A tyrosine on a helix near the target's C-terminus marked one end of the binding site, a largely nonpolar surface formed by that helix and the neighbouring strands. The target was a BLUF domain-containing protein from Flavobacteriaceae, possibly represented by a single domain, and the binder was a 79-residue minibinder. All structures and outcomes reported here were computed, and remain plausible predictions untested by experiment.

Target sequence: MLKAICYISTIKSKTSQEDLDNLSYFVSSKNNELDITGILIIQQGHFFQIMEGVQTKVETIFDKIKKDSRHSGLIKLLETKIDYRIFEDYESGNFSVIKDFSNLKKLRIYFNWIKEANILEVDELITLTNTFLNYNQRL

Starting binder sequence: DPLEEIEELYDEFSDAMDESDDPDDMEFLLLIFTAFITIRLNRFRREHGGDDDPEYEEFVKQAEELFEEFAEKYKRKLR

Predicted structure:
């Protein structure tokens, strides 16, 4: 059974760029190793992540994320069963860490494509992601 | 249980609001909570027969009360 989890958190204010780069590499490597697809957006002092995969693997990695000292104030916004991976075709199915405008543009194009399927969970995740992106771009 | 889910999230957002002293972070929390409530209202509506369903009407009432409570907390923090 496949599961998706979406969460937000606050990056600790003294987190260096090197710490963020190391975190990005660790998250990408670990998720790919567990066949977890999805995205991590790092913007304006916040993490926003969607991760999807086999239920037990998603739950295991989420428990580790909750313990990571590089962020605080973690809030799980959505946890839902899914029939298909939403990010299977995004960046060839690799878990993506998004830190710049170019990658945000690719994500928006992808969302415009997949929302045509009118799948409830897809619409919910797109709404949450767009809310996060629109707020952070005002700064 | 949909109502229990939004009440649990309200508690988490409320704790985060209490811990924040940055007005921009507090506005972020309000916007994300609003999006969450909107998503849950739409999901409940879709699953329970639309606007005329008494269960949906009661769910809307409860969700709006939580939103108003959170918005009032936001206003107090700004003062």
């Amino acid at each position: 059974m496949l599961k998706a989890i979406c969460y937000i958190s606050t990056i600790k204010s003294k987190t260096s760029q090197e710490d963020l780069d190391n975190l990005s590499y660790f998250v990408s490597s670990k998720n790919n190793e567990l066949d977890i697809t999805g995205i991590l957006i790092i913007q304006q002092g916040h993490f926003f992540q969607i991760m999807e995969g086999v239920q037990t693997k998603v739950e295991t990695i989420f428990d580790k994320i909750k313990k990571d000292s590089r962020h605080s104030g973690l809030i799980k916004l959505l946890e839902t069963k899914i029939d298909y991976r939403i990010f299977e075709d995004y960046e060839s199915g690799n878990f993506s860490v998004i830190k710049d405008f170019s990658n945000l543009k690719k994500l928006r194009i992808y969302f415009n494509w997949i929302k045509e399927a009118n799948i409830l969970e897809v619409d919910e995740l797109i709404t949450l992601t767009n809310t996060f992106l629109n707020y952070n771009q005002r700064l | 249980d949909p109502l229990e889910e939004i009440e649990e999230l309200y508690d988490e957002f409320s704790d985060a609001m209490d811990e924040s002293d940055d007005p921009d972070d507090m506005e972020f929390l309000l916007l994300i909570f609003t999006a969450f409530i909107t998503i849950r209202l739409n999901r409940f509506r879709r699953e329970h027969g639309g606007d005329d369903d008494p269960e949906y009407e009661e769910f809307v009432k409860q969700a709006e009360e939580l939103f108003e409570e959170f918005a009032e907390k936001y206003k107090r923090k700004l003062r």

In the starting model, Leu9 and Phe13 of the binder's first helix rested on target Ile75. Along the second helix, binder Phe28 lay among target Ile8, His46, Phe132 and the tyrosine, Tyr135. Binder Leu31, Ile32, Ala35 and Ile39 continued this nonpolar face, and binder Arg43 formed a salt bridge with target Glu124. Each variant was built from the current lead, initially this design, and compared with it.

The first variant combined Phe13Met with Arg40Gln and was a poorer predicted binder. Phe13 had touched target Ile75 and Leu77, whereas methionine reached only Ile75. On the second helix, Arg40 had merely grazed the target, and glutamine made no lasting contact. The aromatic ring may have covered the strand better than a flexible chain, although neither replacement was tested alone.

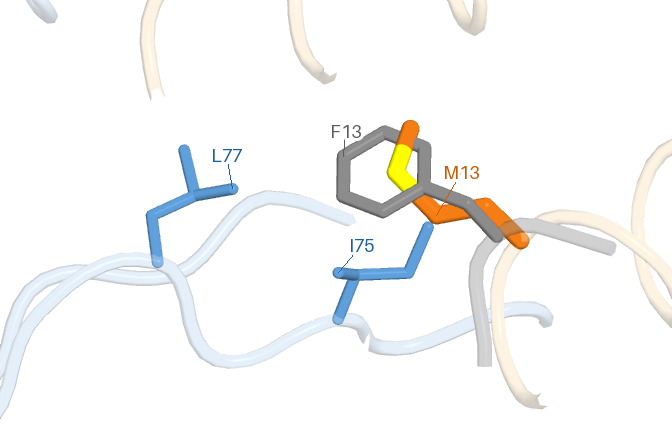
Phe13Met is shown beside target Ile75 and Leu77, with the old side chain in gray, the new one in orange and target residues in blue. Here and below, any dashes link polar atoms that lie close in one sampled model; the text follows the consensus of the predictions, so the two can differ.

With Glu12Asp and Phe13Asp, predicted affinity fell sharply. Glu12 had only brushed target residues 74 to 76, while Phe13 had sat directly against Ile75 and Leu77. The model could not place this variant reliably, so its contacts were unknown. A likely difficulty was the cost of stripping water from a carboxylate at position 13 against those aliphatic side chains.

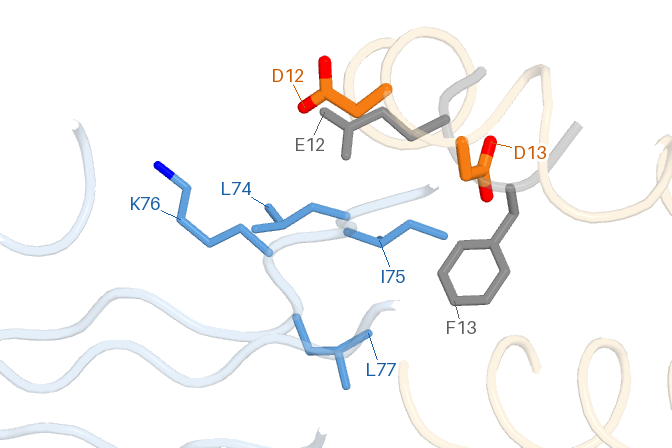
Phe13Asp and Glu12Asp are laid onto the earlier design's pose, near target Leu74, Ile75, Lys76 and Leu77.

Glu27Arg and Leu29Tyr, both on the second helix, were together predicted to be advantageous. Position 27 exchanged a salt bridge with target Arg138 for a hydrogen bond to the backbone of target Tyr135. Leu29 had scarcely reached the target, but tyrosine lay against its Ile8 and Ile75 and hydrogen-bonded to its Thr10 and the backbone of its Gly73. A longer side chain with a polar tip plausibly suited this mixed surface, though either replacement could have supplied the gain. Both were carried forward.

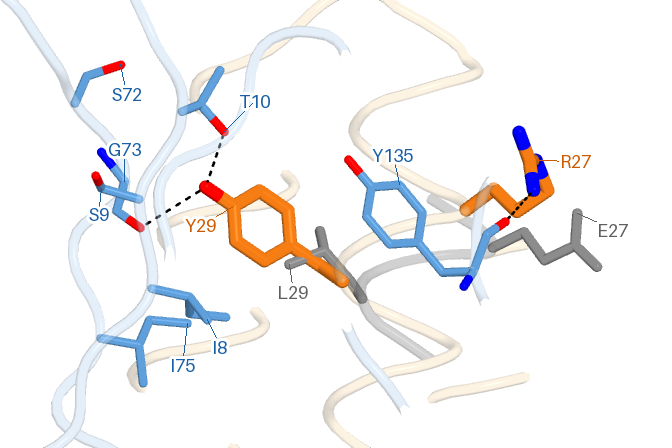
Leu29Tyr and Glu27Arg are shown with target residues including Ile8, Thr10, Gly73, Ile75 and Tyr135.

The predicted effect of Tyr29Met with Phe36Met was negative. Methionine at 29 lacked the tyrosine's packing and hydrogen bonds, and only skimmed target Thr10 and His46. Position 36, previously at the margin of the interface, gained contact with target Leu77 and Leu128. That gain apparently did not offset the losses at position 29 and elsewhere, and the current lead was retained.

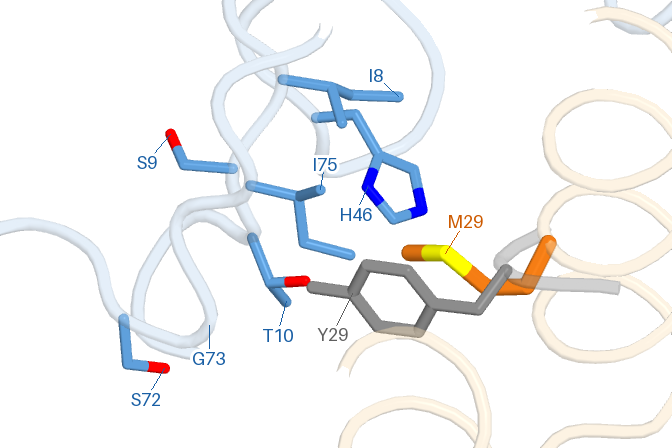
Tyr29Met is shown among target residues including Ile8, Thr10, His46, Gly73 and Ile75.

Predicted affinity rose with the single replacement Phe28Leu. Leucine touched the same target residues as phenylalanine, namely Ile8, His46, Phe132 and Tyr135, so these contacts did not explain the improvement. The smaller side chain may have let the helices settle differently, since binder Leu9 gained packing against target Ile75 while binder Tyr29 lost its contacts with target Ile8 and Thr10. This variant became the current lead.

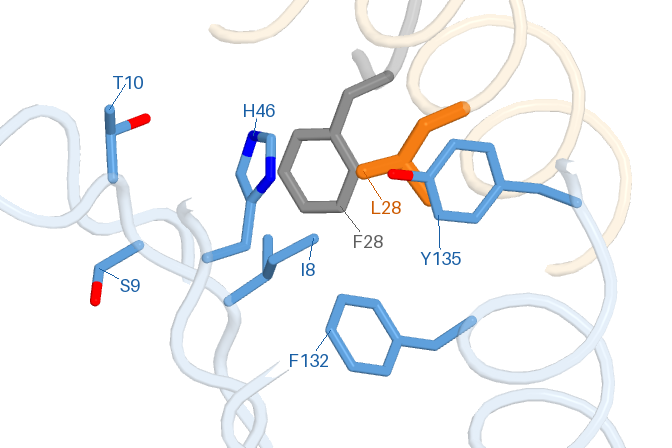
Phe28Leu is shown with target residues including Ile8, His46, Phe132 and Tyr135.

A variant carrying Arg43Met and Arg46Ser was far less likely to bind, by the model. Both arginines had leaned on target Leu120, and Arg43 had also paired with target Glu124 and hydrogen-bonded to target Thr80. Methionine kept only a glancing contact with Glu124, and serine had no stable partner. Arginine probably suited this end of the site because it offered both an aliphatic stem and a positive charge.

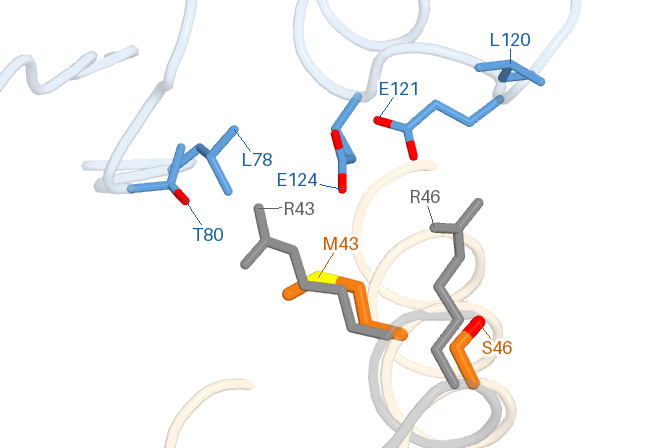
Arg43Met and Arg46Ser are shown near target Leu78, Thr80, Leu120, Glu121 and Glu124.

Introducing Ala16Glu and Ile32Met gave a better predicted binder. On the first helix, glutamate reached target Gly73, where alanine had made no consistent contact. In the middle of the interface, methionine preserved the isoleucine's contacts with target Leu77, Thr131 and Phe132 and added Leu128. Its longer, unbranched chain may have fitted better between strand and helix, but its contribution was not separated from that of Glu16. Both replacements entered the current lead.

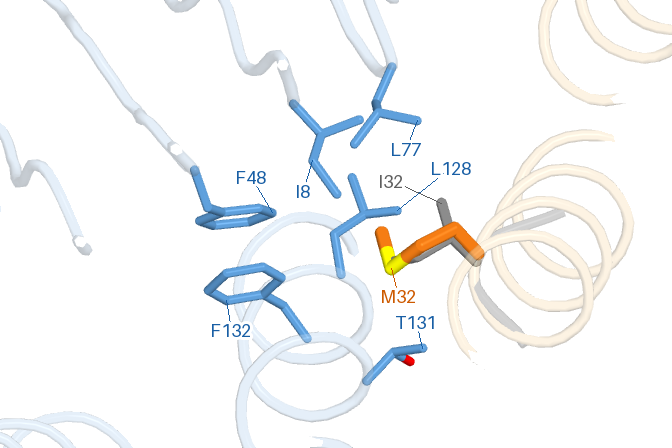
Ile32Met is shown among target Ile8, Phe48, Leu77, Leu128, Thr131 and Phe132.

Leu9Glu together with Ala35Asn was predicted to be severely damaging. Leu9 had lain against target Ile75 and Ala35 against target Thr131, and no dependable arrangement of the new complex emerged. A charge beside the isoleucine, or a larger polar group in the space occupied by alanine's methyl, could each have been responsible.

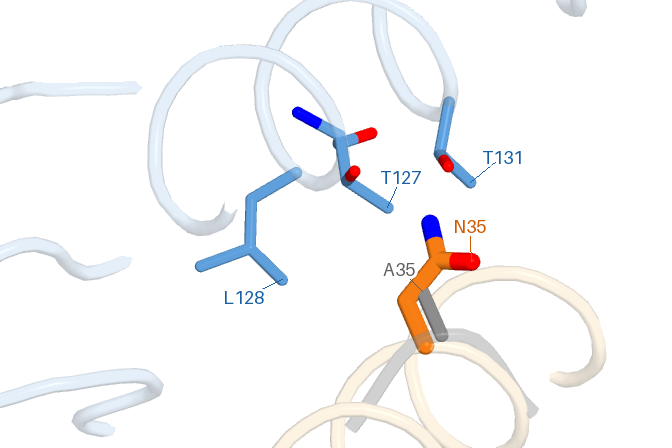
Ala35Asn is superimposed on the earlier design's pose, beside target Thr127, Leu128 and Thr131.

Leu9Gln and Asp25Thr left predicted affinity about the same. Glutamine traded the leucine's packing against target Ile75 for a hydrogen bond to the backbone of target Lys76. Threonine, like aspartate, hydrogen-bonded to target His46, and it also rested against that residue. Neutral polar groups thus seemed acceptable at both positions when they found partners, but neither replacement was kept.

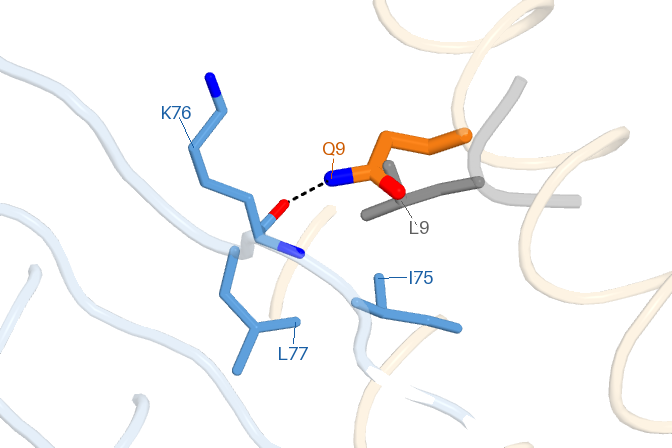
Leu9Gln is shown next to target Ile75, Lys76 and Leu77.

The pair Glu12Arg and Leu31Phe was predicted to be tolerated, with no clear benefit. Arginine maintained the glutamate's contact with target Ile75 and added a hydrogen bond to the backbone of target Leu74, while phenylalanine took the leucine's place against target Tyr135. The tolerated charge reversal suggested that position 12 packed mainly through its aliphatic portion. Binder Leu28 and Met32 lost some strand contact, and the current lead stood.

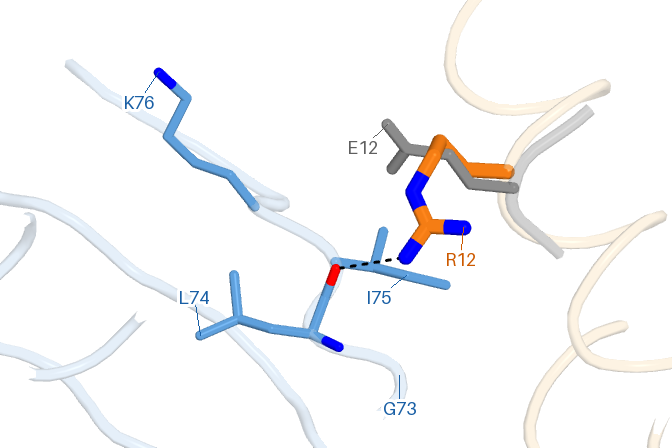
Glu12Arg is shown alongside target Gly73, Leu74, Ile75 and Lys76.

On its own, Ile39Val had an essentially neutral predicted effect. Valine still met target Glu124 and Leu128 and also touched target Thr127. Either branched nonpolar residue appeared adequate against this part of the target helix, and isoleucine was retained.

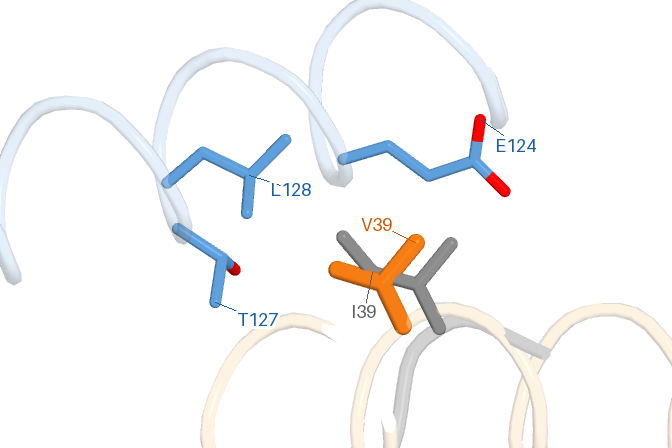
Ile39Val is shown with target Glu124, Thr127 and Leu128.

By the model, a variant with Asp24Asn and Thr34Gly was about as likely to bind as the current lead. Asp24 had been in marginal contact with target Tyr135, and asparagine settled against the adjacent Asn136. Position 34 did not engage the target in either form. Their peripheral locations probably explained the indifference, despite glycine's tendency to weaken helices, and the replacements were not adopted.

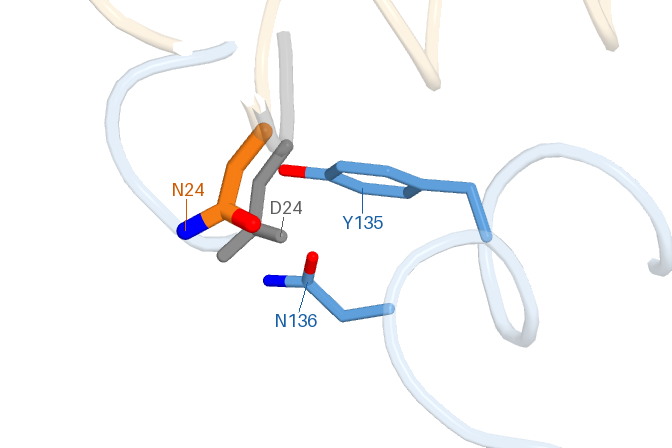
Asp24Asn is shown near target Tyr135 and Asn136.

When Asp25Thr was combined with Met32Gln, predicted affinity fell steeply. Glutamine held on to target Leu77 but lost the methionine's contacts with target Leu128, Thr131 and Phe132, and position 25 no longer bonded to target His46. Because Asp25Thr had been tolerated alongside Leu9Gln, the likelier cause was Met32Gln, which placed an amide of similar length in a largely hydrophobic space. A joint effect could not be excluded.

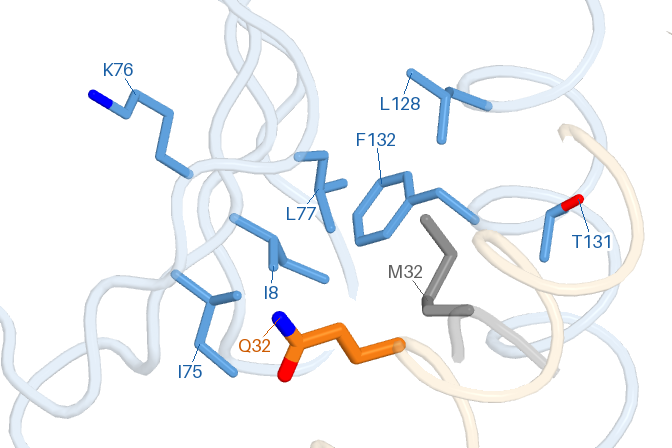
Met32Gln is shown among target residues including Leu77, Leu128, Thr131 and Phe132.

Leu31Tyr and Ala35Leu produced a much poorer predicted binder. The original residues had touched target Tyr135 and Thr131, respectively, but the variant could not be positioned with any certainty. Since position 31 had already accepted an aromatic ring, crowding by leucine at 35 was the more plausible explanation. This agreed with the result for the Ala35Asn variant, although position 35 was never changed alone.

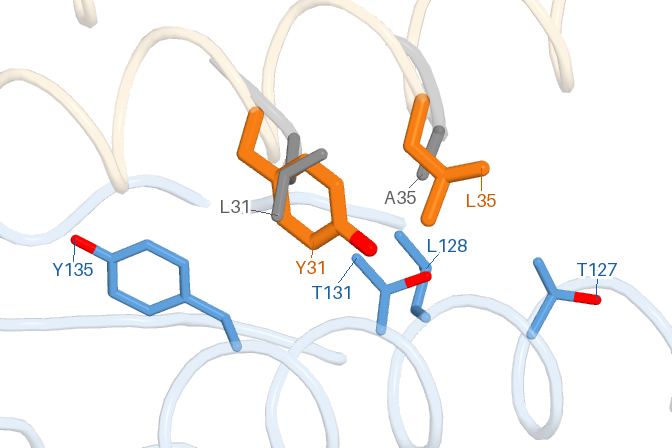
Ala35Leu and Leu31Tyr are overlaid on the earlier design's pose, with target Thr127, Leu128, Thr131 and Tyr135.

Leu31Ser alone was predicted to be tolerated, making little difference overall. Serine gave up the leucine's packing against target Tyr135 and only lightly approached that residue and target Thr131. The contact at position 31 therefore seemed to contribute little, but the replacement offered no advantage and leucine stayed.

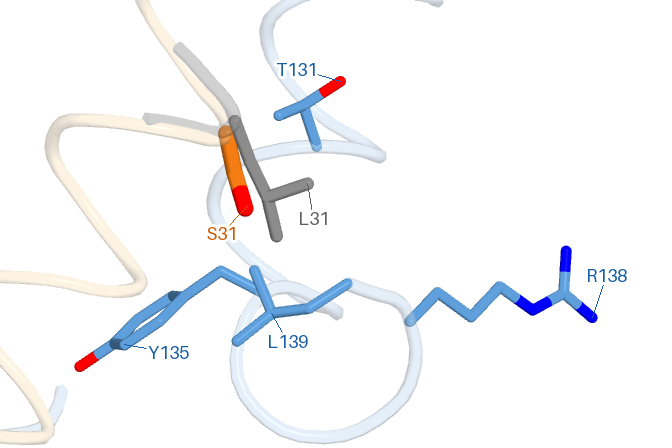
Leu31Ser is shown near target Thr131, Tyr135, Arg138 and Leu139.

For Leu9Asp with Glu16Asp, the predicted effect was strongly negative. Position 9 lost its hold on target Ile75, while position 16 shifted from target Gly73 to Ile75. Binder Glu12 and Phe13 also lost contacts along this strand, and binder Met32 no longer reached target Leu128. Both variants with an acid at position 9 had fared badly, whereas the glutamine variant had not, suggesting that negative charge there mattered more than the loss of leucine.

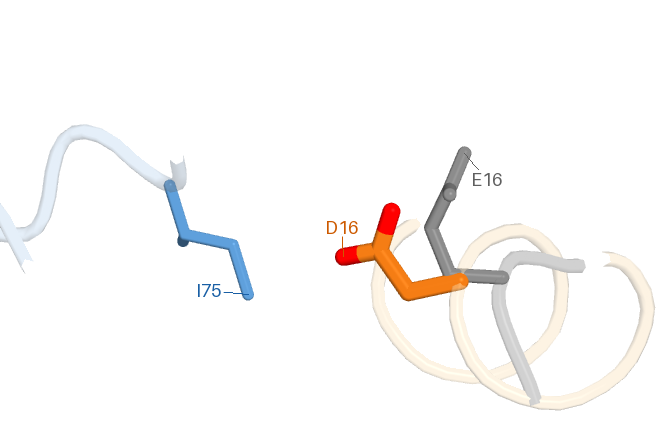
Glu16Asp is shown beside target Ile75, with the old binder laid onto the new pose.

The best design overall carried Ala16Glu, Glu27Arg, Phe28Leu, Leu29Tyr and Ile32Met. It was a far better predicted binder than the starting design, and its interface was modelled with confidence.

Final binder sequence: DPLEEIEELYDEFSDEMDESDDPDDMRLYLLMFTAFITIRLNRFRREHGGDDDPEYEEFVKQAEELFEEFAEKYKRKLR

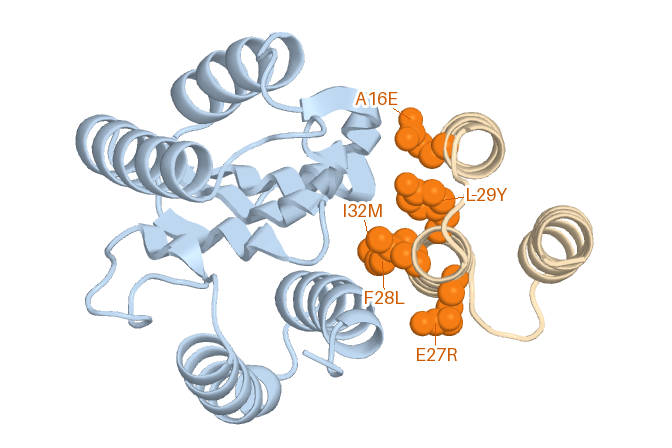
The whole final complex is shown with the target in pale blue, the binder in pale orange and the side chains that differ from the start as orange spheres.

Taken together, the predictions favored a hydrophobic core with polar contacts at its edges. On the binder, this meant an aromatic Phe13 over target Ile8, Ile75 and Leu77, leucine in preference to phenylalanine at 28 beside target Phe132 and Tyr135, and Met32 spanning target Leu77 and the adjacent helix. A small Ala35 faced target Thr131, and either isoleucine or valine served at 39. Around this core, the favored design had a hydrogen-bonding residue at 25 for target His46, Tyr29 (which finally rested against that histidine), and arginines at 43 and 46 near target Leu120, with Arg43 pairing with target Glu124. Binder Glu16 and Arg27 arrived in favorable pairs, so their separate value was unresolved, while positions 12, 24, 31 and 34 accepted some variation.

Although the evidence came from paired replacements, the predictions argued against acidic residues at binder positions 9 and 13, methionine in place of the rings at 13 and 29, a polar side chain at 32, larger residues at 35, and the removal of both arginines at 43 and 46.